Biochemist: The target is large ribosomal subunit protein uL10 from Fusobacteriaceae: MATQLKKELVAELVEKISKAQSIVLVDYQGLKVNQETELRKQMRENGAEYLVAKNRLFKIALAEAGIADKFDDLLEGTTAFAFGYADPVTPAKVVYDVEAAQAKANAKAKKTIFTIKGGVLTGKRVEASEVVALAKLPSREQLLSMVLNGMLGPVRKLAYATVAIAEKKEAAAE

The starting nanobody, numbered sequentially, is: DVQLQASGGGSVQAGGSLRLSCVASQNIDNAFSMGWYRQVPGSQRERVALIVLDMTDYAGSVEGRFTISRDNAKNSIYLQMNNLKPEDSAVYYCRADSSRSYWGQGTQVTVSS

The two are predicted to dock like this:
């Protein structure tokens, strides 16, 4: 019975991983209950999903979904997962802003309440700094250009510089 | 599409106060983040205030002097700016984020010494 339940949970996670355009992994110590309820609601209303899952089950699901990268270092402690189904940027934007709003409280309390660990984008592992860069993108058209040109992974510095130039042009045109 | 209209800028002497308003053309209940940014010529925009869910954050340079608030019933966000300094002079922009991002056109704030 417990083995069958775990198989069902893994299968559900595999489906979510396969459908998601992006996944953000968060080191989660706990938002207030009303904040967490609002986070889940806003994720759903914007074509995303936020959930907590056991690290061991998520690790199995990543492998079964065909993601070759290793996540052992990120899948430690308390982990929450933000899946971007409708677009790859929304989960990063939400998590980045929540992390920013918590940063001063984290520094005073000398603990982590809610921080970006890393993510999955286009079936590949990305680091926390890359998730932050994704959150700062100015438009979906610019992200689609980066994805279509294959400008992730080894060329991420070039892609980041291109985004910054486009942001300047868009701001000037306004 | 949502359009944001920023207003409330103007000229004020140092130590004074201004209240900026940003009105959305449509309901913004699904905006998970809202913020105020400022820009001086030749610099990039910087975020000075953020509301995300029920949480707020401020740039260190404005902490304790600026207060962001949100009124979903009026489709509006506000920035109360107290104890203004000459270095606060800039064009101020509001922004709302849902699955899409929207910017206001900006409002000029000028603080004279």
């Amino acid at each position: 019975m417990a083995t069958q339940l775990k198989k069902e949970l893994v299968a559900e996670l595999v489906e979510k991983i396969s459908k998601a355009q992006s996944i953000v992994l968060v080191d989660y110590q706990g938002l207030k209950v009303n904040q967490e309820t609002e986070l889940r609601k806003q994720m759903r209303e914007n074509g995303a999903e936020y959930l907590v899952a056991k690290n061991r089950l998520f690790k199995i699901a990543l492998a079964e979904a065909g993601i070759a990268d290793k996540f052992d270092d990120l899948l430690e402690g308390t982990t929450a997962f933000a899946f971007g189904y409708a677009d790859p940027v929304t989960p990063a934007k939400v998590v980045y802003d929540v992390e920013a709003a918590q940063a001063k409280a984290n520094a005073k309390a000398k603990k982590t309440i809610f921080t970006i660990k890393g993510g999955v984008l286009t079936g590949k592992r990305v680091e926390a700094s890359e998730v932050v860069a994704l959150a700062k993108l100015p438009s979906r058209e610019q992200l689609l250009s980066m994805v279509l040109n294959g400008m992730l992974g080894p060329v991420r510095k070039l892609a980041y510089a291109t985004v910054a130039i486009a942001e300047k042009k868009e701001a000037a045109a306004e | 599409d949502v359009q944001l209209q920023a207003s409330g800028g103007g000229s004020v002497q140092a130590g004074g106060s201004l209240r900026l308003s940003c009105v959305a053309s449509q309901n913004i209940d699904n905006a998970f983040s809202m913020g105020w940014y400022r820009q001086v010529p030749g610099s990039q925009r910087e975020r000075v205030a953020l509301i995300v869910l029920d949480m707020t954050d401020y740039a260190g340079s404005v902490e304790g002097r600026f207060t962001i608030s949100r009124d979903n019933a009026k489709n509006s966000i506000y920035l109360q700016m107290n104890n203004l300094k000459p270095e606060d002079s800039a064009v101020y922009y509001c922004r709302a984020d849902s699955s899409r991002s929207y910017w206001g056109q900006g409002t000029q704030v000028t603080v004279s010494s």

Structural biologist: The structures and binding effects, however plausible, are computed rather than measured.

Biochemist: The binder's Asn30 and Ser99 make backbone hydrogen bonds with target Asn46, and its Ser33 hydrogen-bonds to target Asp97. Would p.Asn30Ser, p.Ser33Pro and p.Ser99Gly together help or hurt?

Structural biologist: They are predicted to hurt badly. No reliable bound pose emerges. Proline cannot donate serine's hydrogen bond and glycine may loosen CDR3, but no single substitution can be blamed.

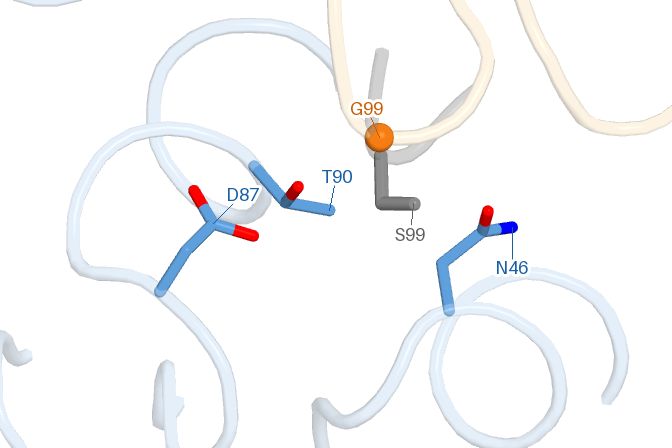
Overlaid on the parent's pose, p.Ser99Gly is shown with the old side chain gray, the new orange, and target Asn46, Asp87 and Thr90 blue. The close-ups each come from a single predicted structure, whose polar contacts are dashed; a bond that most other predictions lack is treated as absent in the text.

Biochemist: In CDR2, Asp57 rests against target Ala101 and forms a salt bridge with target Lys104. Tighter or looser binding after p.Asp57Glu?

Structural biologist: Much looser, by prediction, and the binder's placement becomes uncertain. The charge is unchanged, so glutamate's extra methylene may simply fit poorly against this helix.

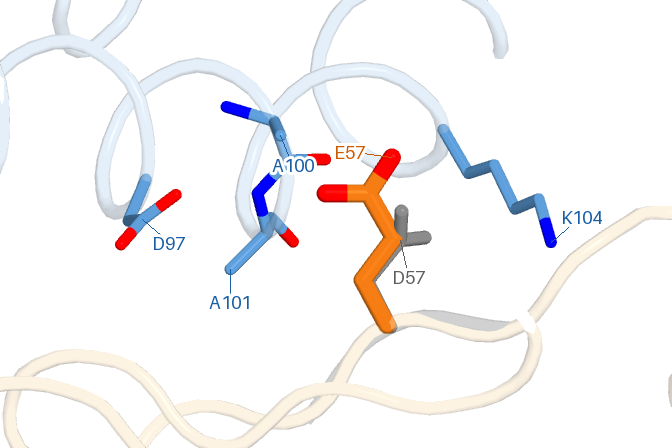
On the parent's pose, p.Asp57Glu appears with target Ala101 and Lys104.

Biochemist: The binder's Leu53 sits against target Glu38, Leu39, Gln42 and Val98. Does p.Leu53Arg, with p.Ser33Asn and p.Asp57Met at the contacts to target Asp97 and Lys104, give better affinity than the parent has?

Structural biologist: No, far poorer predicted affinity, without a convincing complex. Putting charge into a partly hydrophobic patch and removing a salt bridge could both contribute.

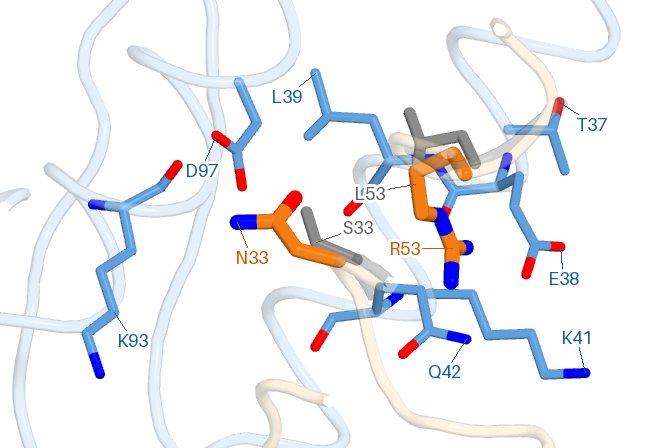
On the parent's pose, p.Leu53Arg and p.Ser33Asn appear with target Glu38, Leu39, Gln42 and Asp97.

Biochemist: Asp29 in CDR1 has a backbone hydrogen bond with target Gln42. I only have budget for mutants that improve binding. Does p.Asp29Tyr qualify?

Structural biologist: It doesn't; computed binding drops sharply, and the docking is unreliable. A backbone bond need not depend on the side chain, so the contacts don't explain this.

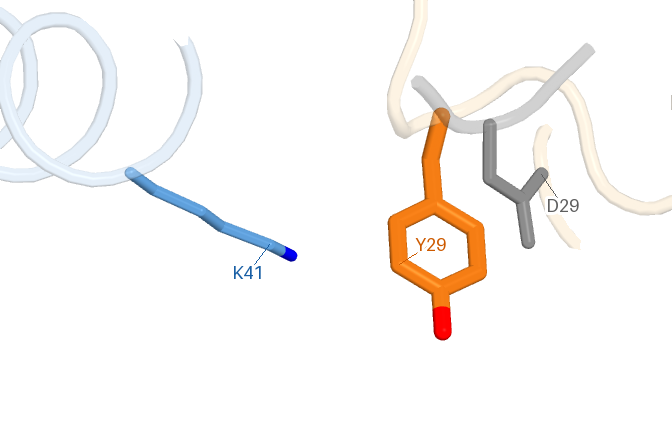
The substitution p.Asp29Tyr is shown with target Lys41.

Biochemist: Tell me whether p.Leu53Lys alone, at the contact with target Leu39 and Val98, affects binding.

Structural biologist: It seems to: predicted binding weakens greatly, with no settled pose. Although target Glu38 offers an opposite charge, the patch probably needs leucine's branched, nonpolar shape.

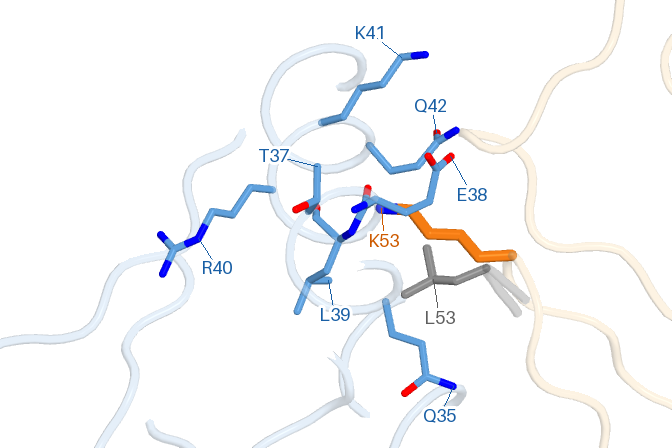
On the parent's pose, p.Leu53Lys appears with target Glu38, Leu39 and Gln42.

Biochemist: Does p.Asn30Met, at CDR1's backbone bond with target Asn46, make the binder stickier?

Structural biologist: No, far less sticky in the prediction, which cannot place the binder with confidence. Asparagine may support a loop shape that methionine doesn't, though the contacts leave that open.

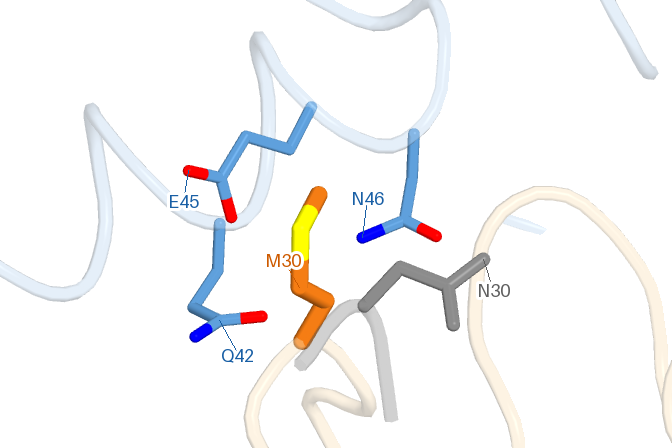
The substitution p.Asn30Met is shown with target Gln42, Glu45 and Asn46.

Biochemist: Tyr58 in CDR2 makes a backbone hydrogen bond with target Lys104. Would p.Tyr58Gln help or hurt?

Structural biologist: It is expected to hurt a great deal. No trustworthy arrangement emerges, and the backbone contact doesn't explain why.

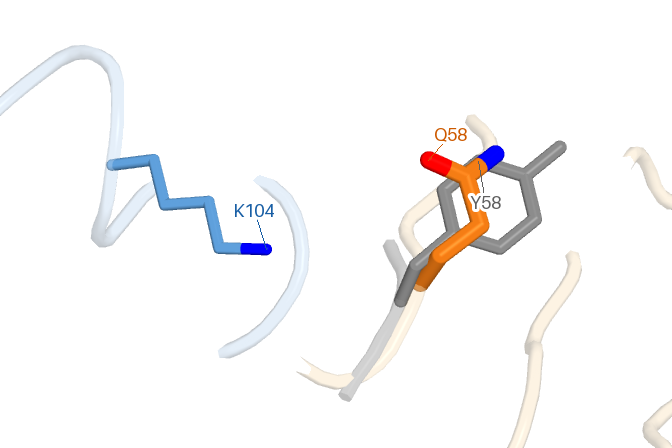
On the parent's pose, p.Tyr58Gln appears with target Lys104.

Biochemist: The binder's Arg95 lies near the similarly charged target Lys93, while its Asp29 and Tyr58 have those backbone bonds. Tighter or looser after p.Asp29Arg, p.Tyr58Ala and p.Arg95Tyr?

Structural biologist: Looser, as modelled, so the starting design remains the parent. On the binder, Arg29 only grazes target Gln42 and Glu45, Ala58 keeps the backbone bond, and Tyr95 finds no lasting partner. Binder Asn30 gains contact with target Glu45, but binder Leu50 leaves target Asp97. Any relief of repulsion is apparently outweighed.

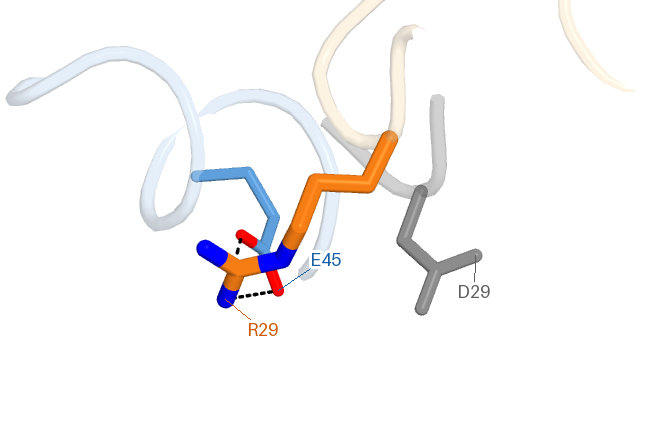
The substitution p.Asp29Arg is shown with target Glu45.

Biochemist: The binder's Leu50 lies against target Asp97, its Ala59 has no stable contact, and its Ser101 hydrogen-bonds to target Lys93. Do p.Leu50Arg, p.Ala59Leu and p.Ser101Glu give better affinity than the parent has?

Structural biologist: Yes, better predicted affinity, and this mutant becomes the parent. Binder Arg50 takes over a salt bridge to target Asp97 from framework Arg47. The new Leu59 brushes target Lys104, and Glu101 holds no steady contact. Nearby contacts shift too: binder Phe32 gains a backbone bond with target Gln42, and binder Val52 reaches target Ala101. Arginine plausibly suits a carboxylate better than leucine does, but all three substitutions arrive together.

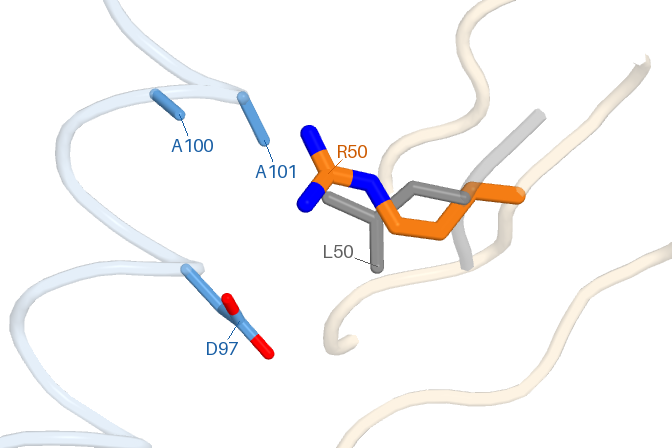
The substitution p.Leu50Arg is shown with target Asp97, Ala100 and Ala101.

Biochemist: In CDR2, Val52 now touches target Asp97, Val98 and Ala101; Leu53 meets target Gln35, Glu38, Leu39 and Val98; and Asp57 rests on target Lys104. Does a mutant with p.Val52Phe, p.Leu53Ser and p.Asp57His earn a place in my budget?

Structural biologist: It doesn't; predicted binding falls steeply, leaving no credible pose. Phenylalanine may crowd the helix, serine may leave the hydrophobic patch uncovered, and histidine removes a negative charge beside lysine. Their effects can't be separated.

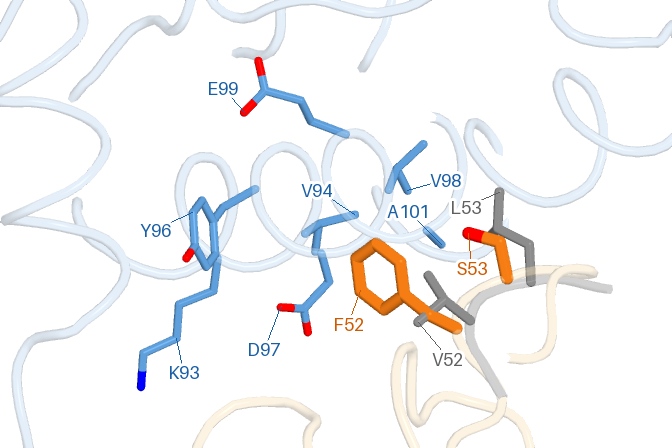
On the parent's pose, p.Val52Phe and p.Leu53Ser appear with target Asp97, Val98 and Ala101.

Biochemist: The binder's Arg50 pairs with target Asp97, and its Tyr58 and Ser99 make backbone bonds with target Lys104 and Asn46. Tell me whether p.Arg50Gln, p.Tyr58His and p.Ser99Thr affect binding.

Structural biologist: They seem to: modelled binding weakens. In the binder, Gln50 loses steady contact and His58 only skims target Lys104, while Thr99 keeps its bond and adds packing against target Asn46. The missing salt bridge is one likely cost, and the missing backbone bond another.

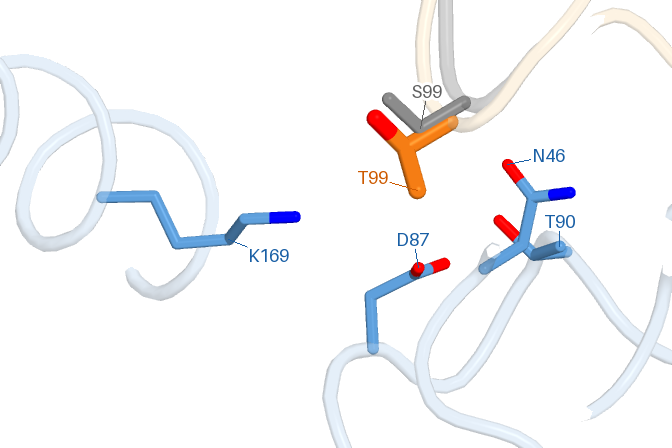
The substitution p.Ser99Thr is shown with target Asn46, Asp87 and Thr90.

Biochemist: The binder's Asn30 contacts target Glu45 and Asn46, its Asp54 hydrogen-bonds to target Asn34 and Gln35, and its Ser98 grazes target Asn46 and Thr90. Do p.Asn30Ser, p.Asp54Leu and p.Ser98Tyr make it stickier?

Structural biologist: No, much less sticky by prediction. On the binder, Ser30 keeps the backbone bond but loses target Glu45, Tyr98 hardly engages, and Asp57 slips off target Lys104. The new Leu54 lies against target Asn34 and Glu38 without aspartate's hydrogen bonds. That amide-rich edge may prefer a polar partner, though this mutant doesn't isolate the effect.

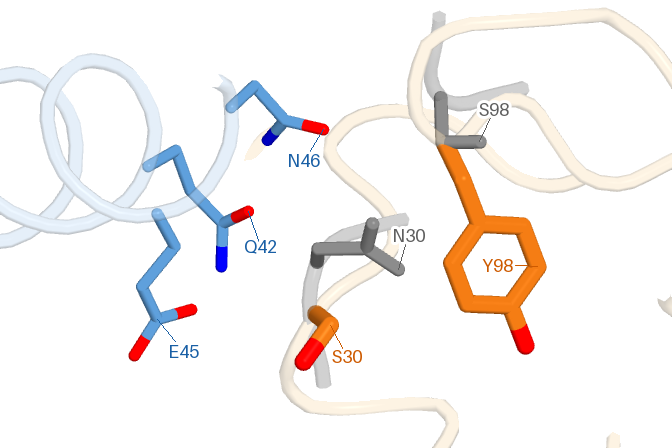
The substitutions p.Asn30Ser and p.Ser98Tyr are shown with target Gln42, Glu45 and Asn46.

Biochemist: Would p.Val52Ala, where CDR2 meets target Asp97, Val98 and Ala101, help or hurt?

Structural biologist: Hurt, and severely, in the prediction. Alanine reaches only target Asp97. Binder Met55 picks up contact with target Val98, but apparently cannot replace the close fit of valine's methyl groups against the helix.

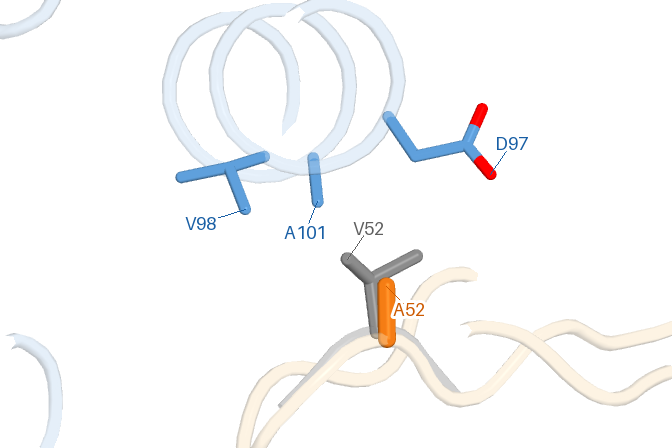
The substitution p.Val52Ala is shown with target Asp97, Val98 and Ala101.

Biochemist: Take binder Arg50 by itself, with its salt bridge to target Asp97. Tighter or looser after p.Arg50Thr?

Structural biologist: Looser, as computed. Threonine makes no persistent contact, probably because it is short and has no charge to pair with the carboxylate.

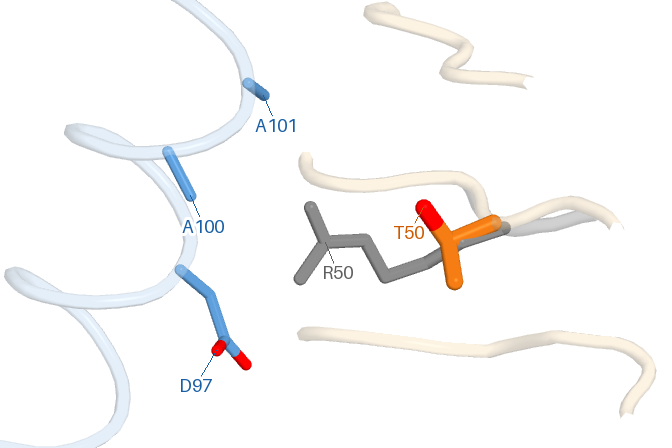
The substitution p.Arg50Thr is shown with target Asp97, Ala100 and Ala101.

Biochemist: At that same salt bridge, does p.Arg50Ala give better affinity than the parent has?

Structural biologist: No, poorer predicted affinity. Alanine doesn't engage the target, binder Phe32 loses its backbone bond with target Gln42, and binder Asp54 loses packing against target Gln35. Together with the threonine mutant, this suggests that arginine's reach and charge matter in their own right.

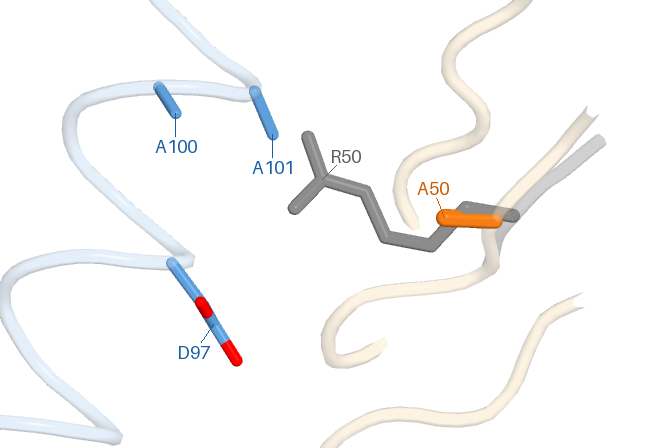
The substitution p.Arg50Ala is shown with target Asp97, Ala100 and Ala101.

Biochemist: Phe32 in CDR1 nestles against target Gln42, Lys93 and Val94, besides making that backbone bond. Does p.Phe32Tyr qualify for my budget?

Structural biologist: It qualifies; predicted binding goes up, and this mutant becomes the parent. Tyrosine keeps those contacts and adds packing and a hydrogen bond with target Asp97. In CDR3, the binder's own Asp97 now forms a salt bridge with target Lys93 and no longer sits close to target Asp97. Binder Ser98 gains a backbone bond with that same lysine, although binder Asn30 loses target Glu45. The hydroxyl probably supplies a donor for the carboxylate while preserving the ring's fit.

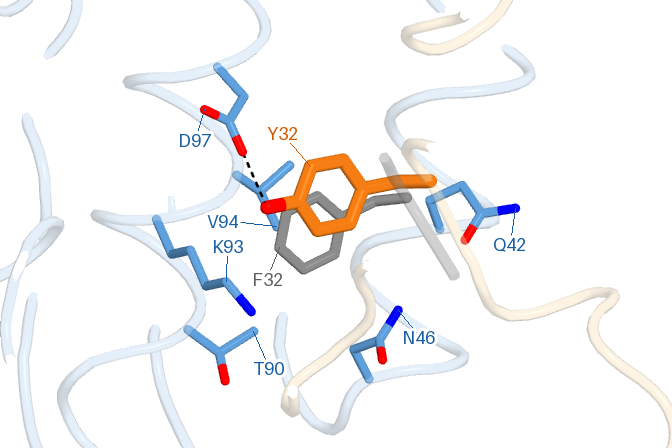
The substitution p.Phe32Tyr is shown with target Gln42, Lys93, Val94 and Asp97.

Biochemist: The binder's Asn30 and Ser99 still have backbone bonds with target Asn46, the serine also touches target Thr90, and binder Leu53 covers target Glu38, Leu39 and Val98. Tell me whether p.Asn30Tyr, p.Leu53Gln and p.Ser99Ala affect binding.

Structural biologist: They seem to: computed binding weakens drastically, with no dependable complex. The causes are entangled, but every mutant replacing binder Asn30 or Leu53 fares much worse than its parent.

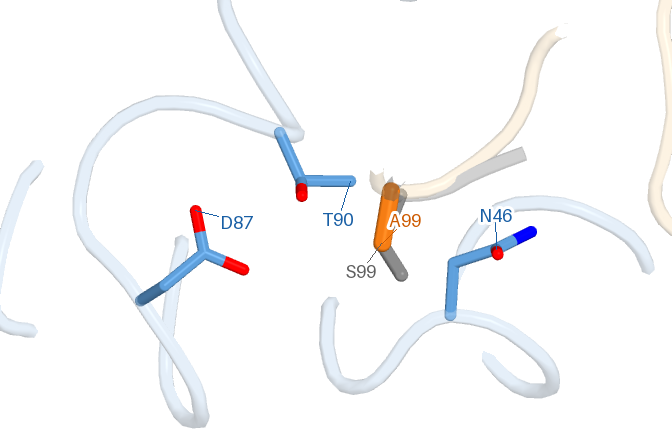
On the parent's pose, p.Ser99Ala appears with target Asn46, Asp87 and Thr90.

Biochemist: Which design comes out best overall?

Structural biologist: The one carrying p.Phe32Tyr, p.Leu50Arg, p.Ala59Leu and p.Ser101Glu. Its interface is modelled with confidence, and its predicted binding is far better than the starting design's. Its sequence is: DVQLQASGGGSVQAGGSLRLSCVASQNIDNAYSMGWYRQVPGSQRERVARIVLDMTDYLGSVEGRFTISRDNAKNSIYLQMNNLKPEDSAVYYCRADSSREYWGQGTQVTVSS

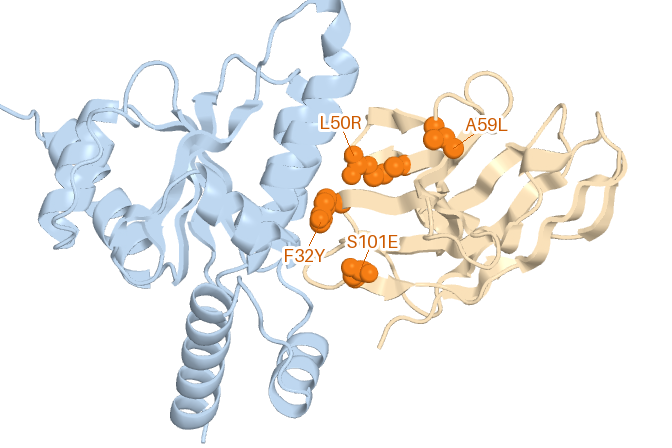
The whole final complex shows the target pale blue, the binder pale orange, and side chains that differ from the start as orange spheres.

Biochemist: So what does this target want from a binder?

Structural biologist: The predictions favor giving target Asp97 two partners: a long, positive arginine at binder position 50, and a tyrosine at 32 whose ring also covers target Gln42, Lys93 and Val94. They favor branched, nonpolar side chains at binder Val52 and Leu53, over target Leu39, Val98 and Ala101.

Around that center, the favored design has binder Asp57 paired with target Lys104, binder Asp97 with target Lys93, and binder Asp54 with target Asn34 and Gln35, though only the first is tested alone. Binder Asp29, Asn30 and Tyr58 look worth keeping, even though their hydrogen bonds involve backbone.

In the binder, the predictions argue against shrinking Val52, making Leu53 charged or polar, lengthening Asp57 even with its charge intact, or trading Arg50 for a shorter, neutral residue.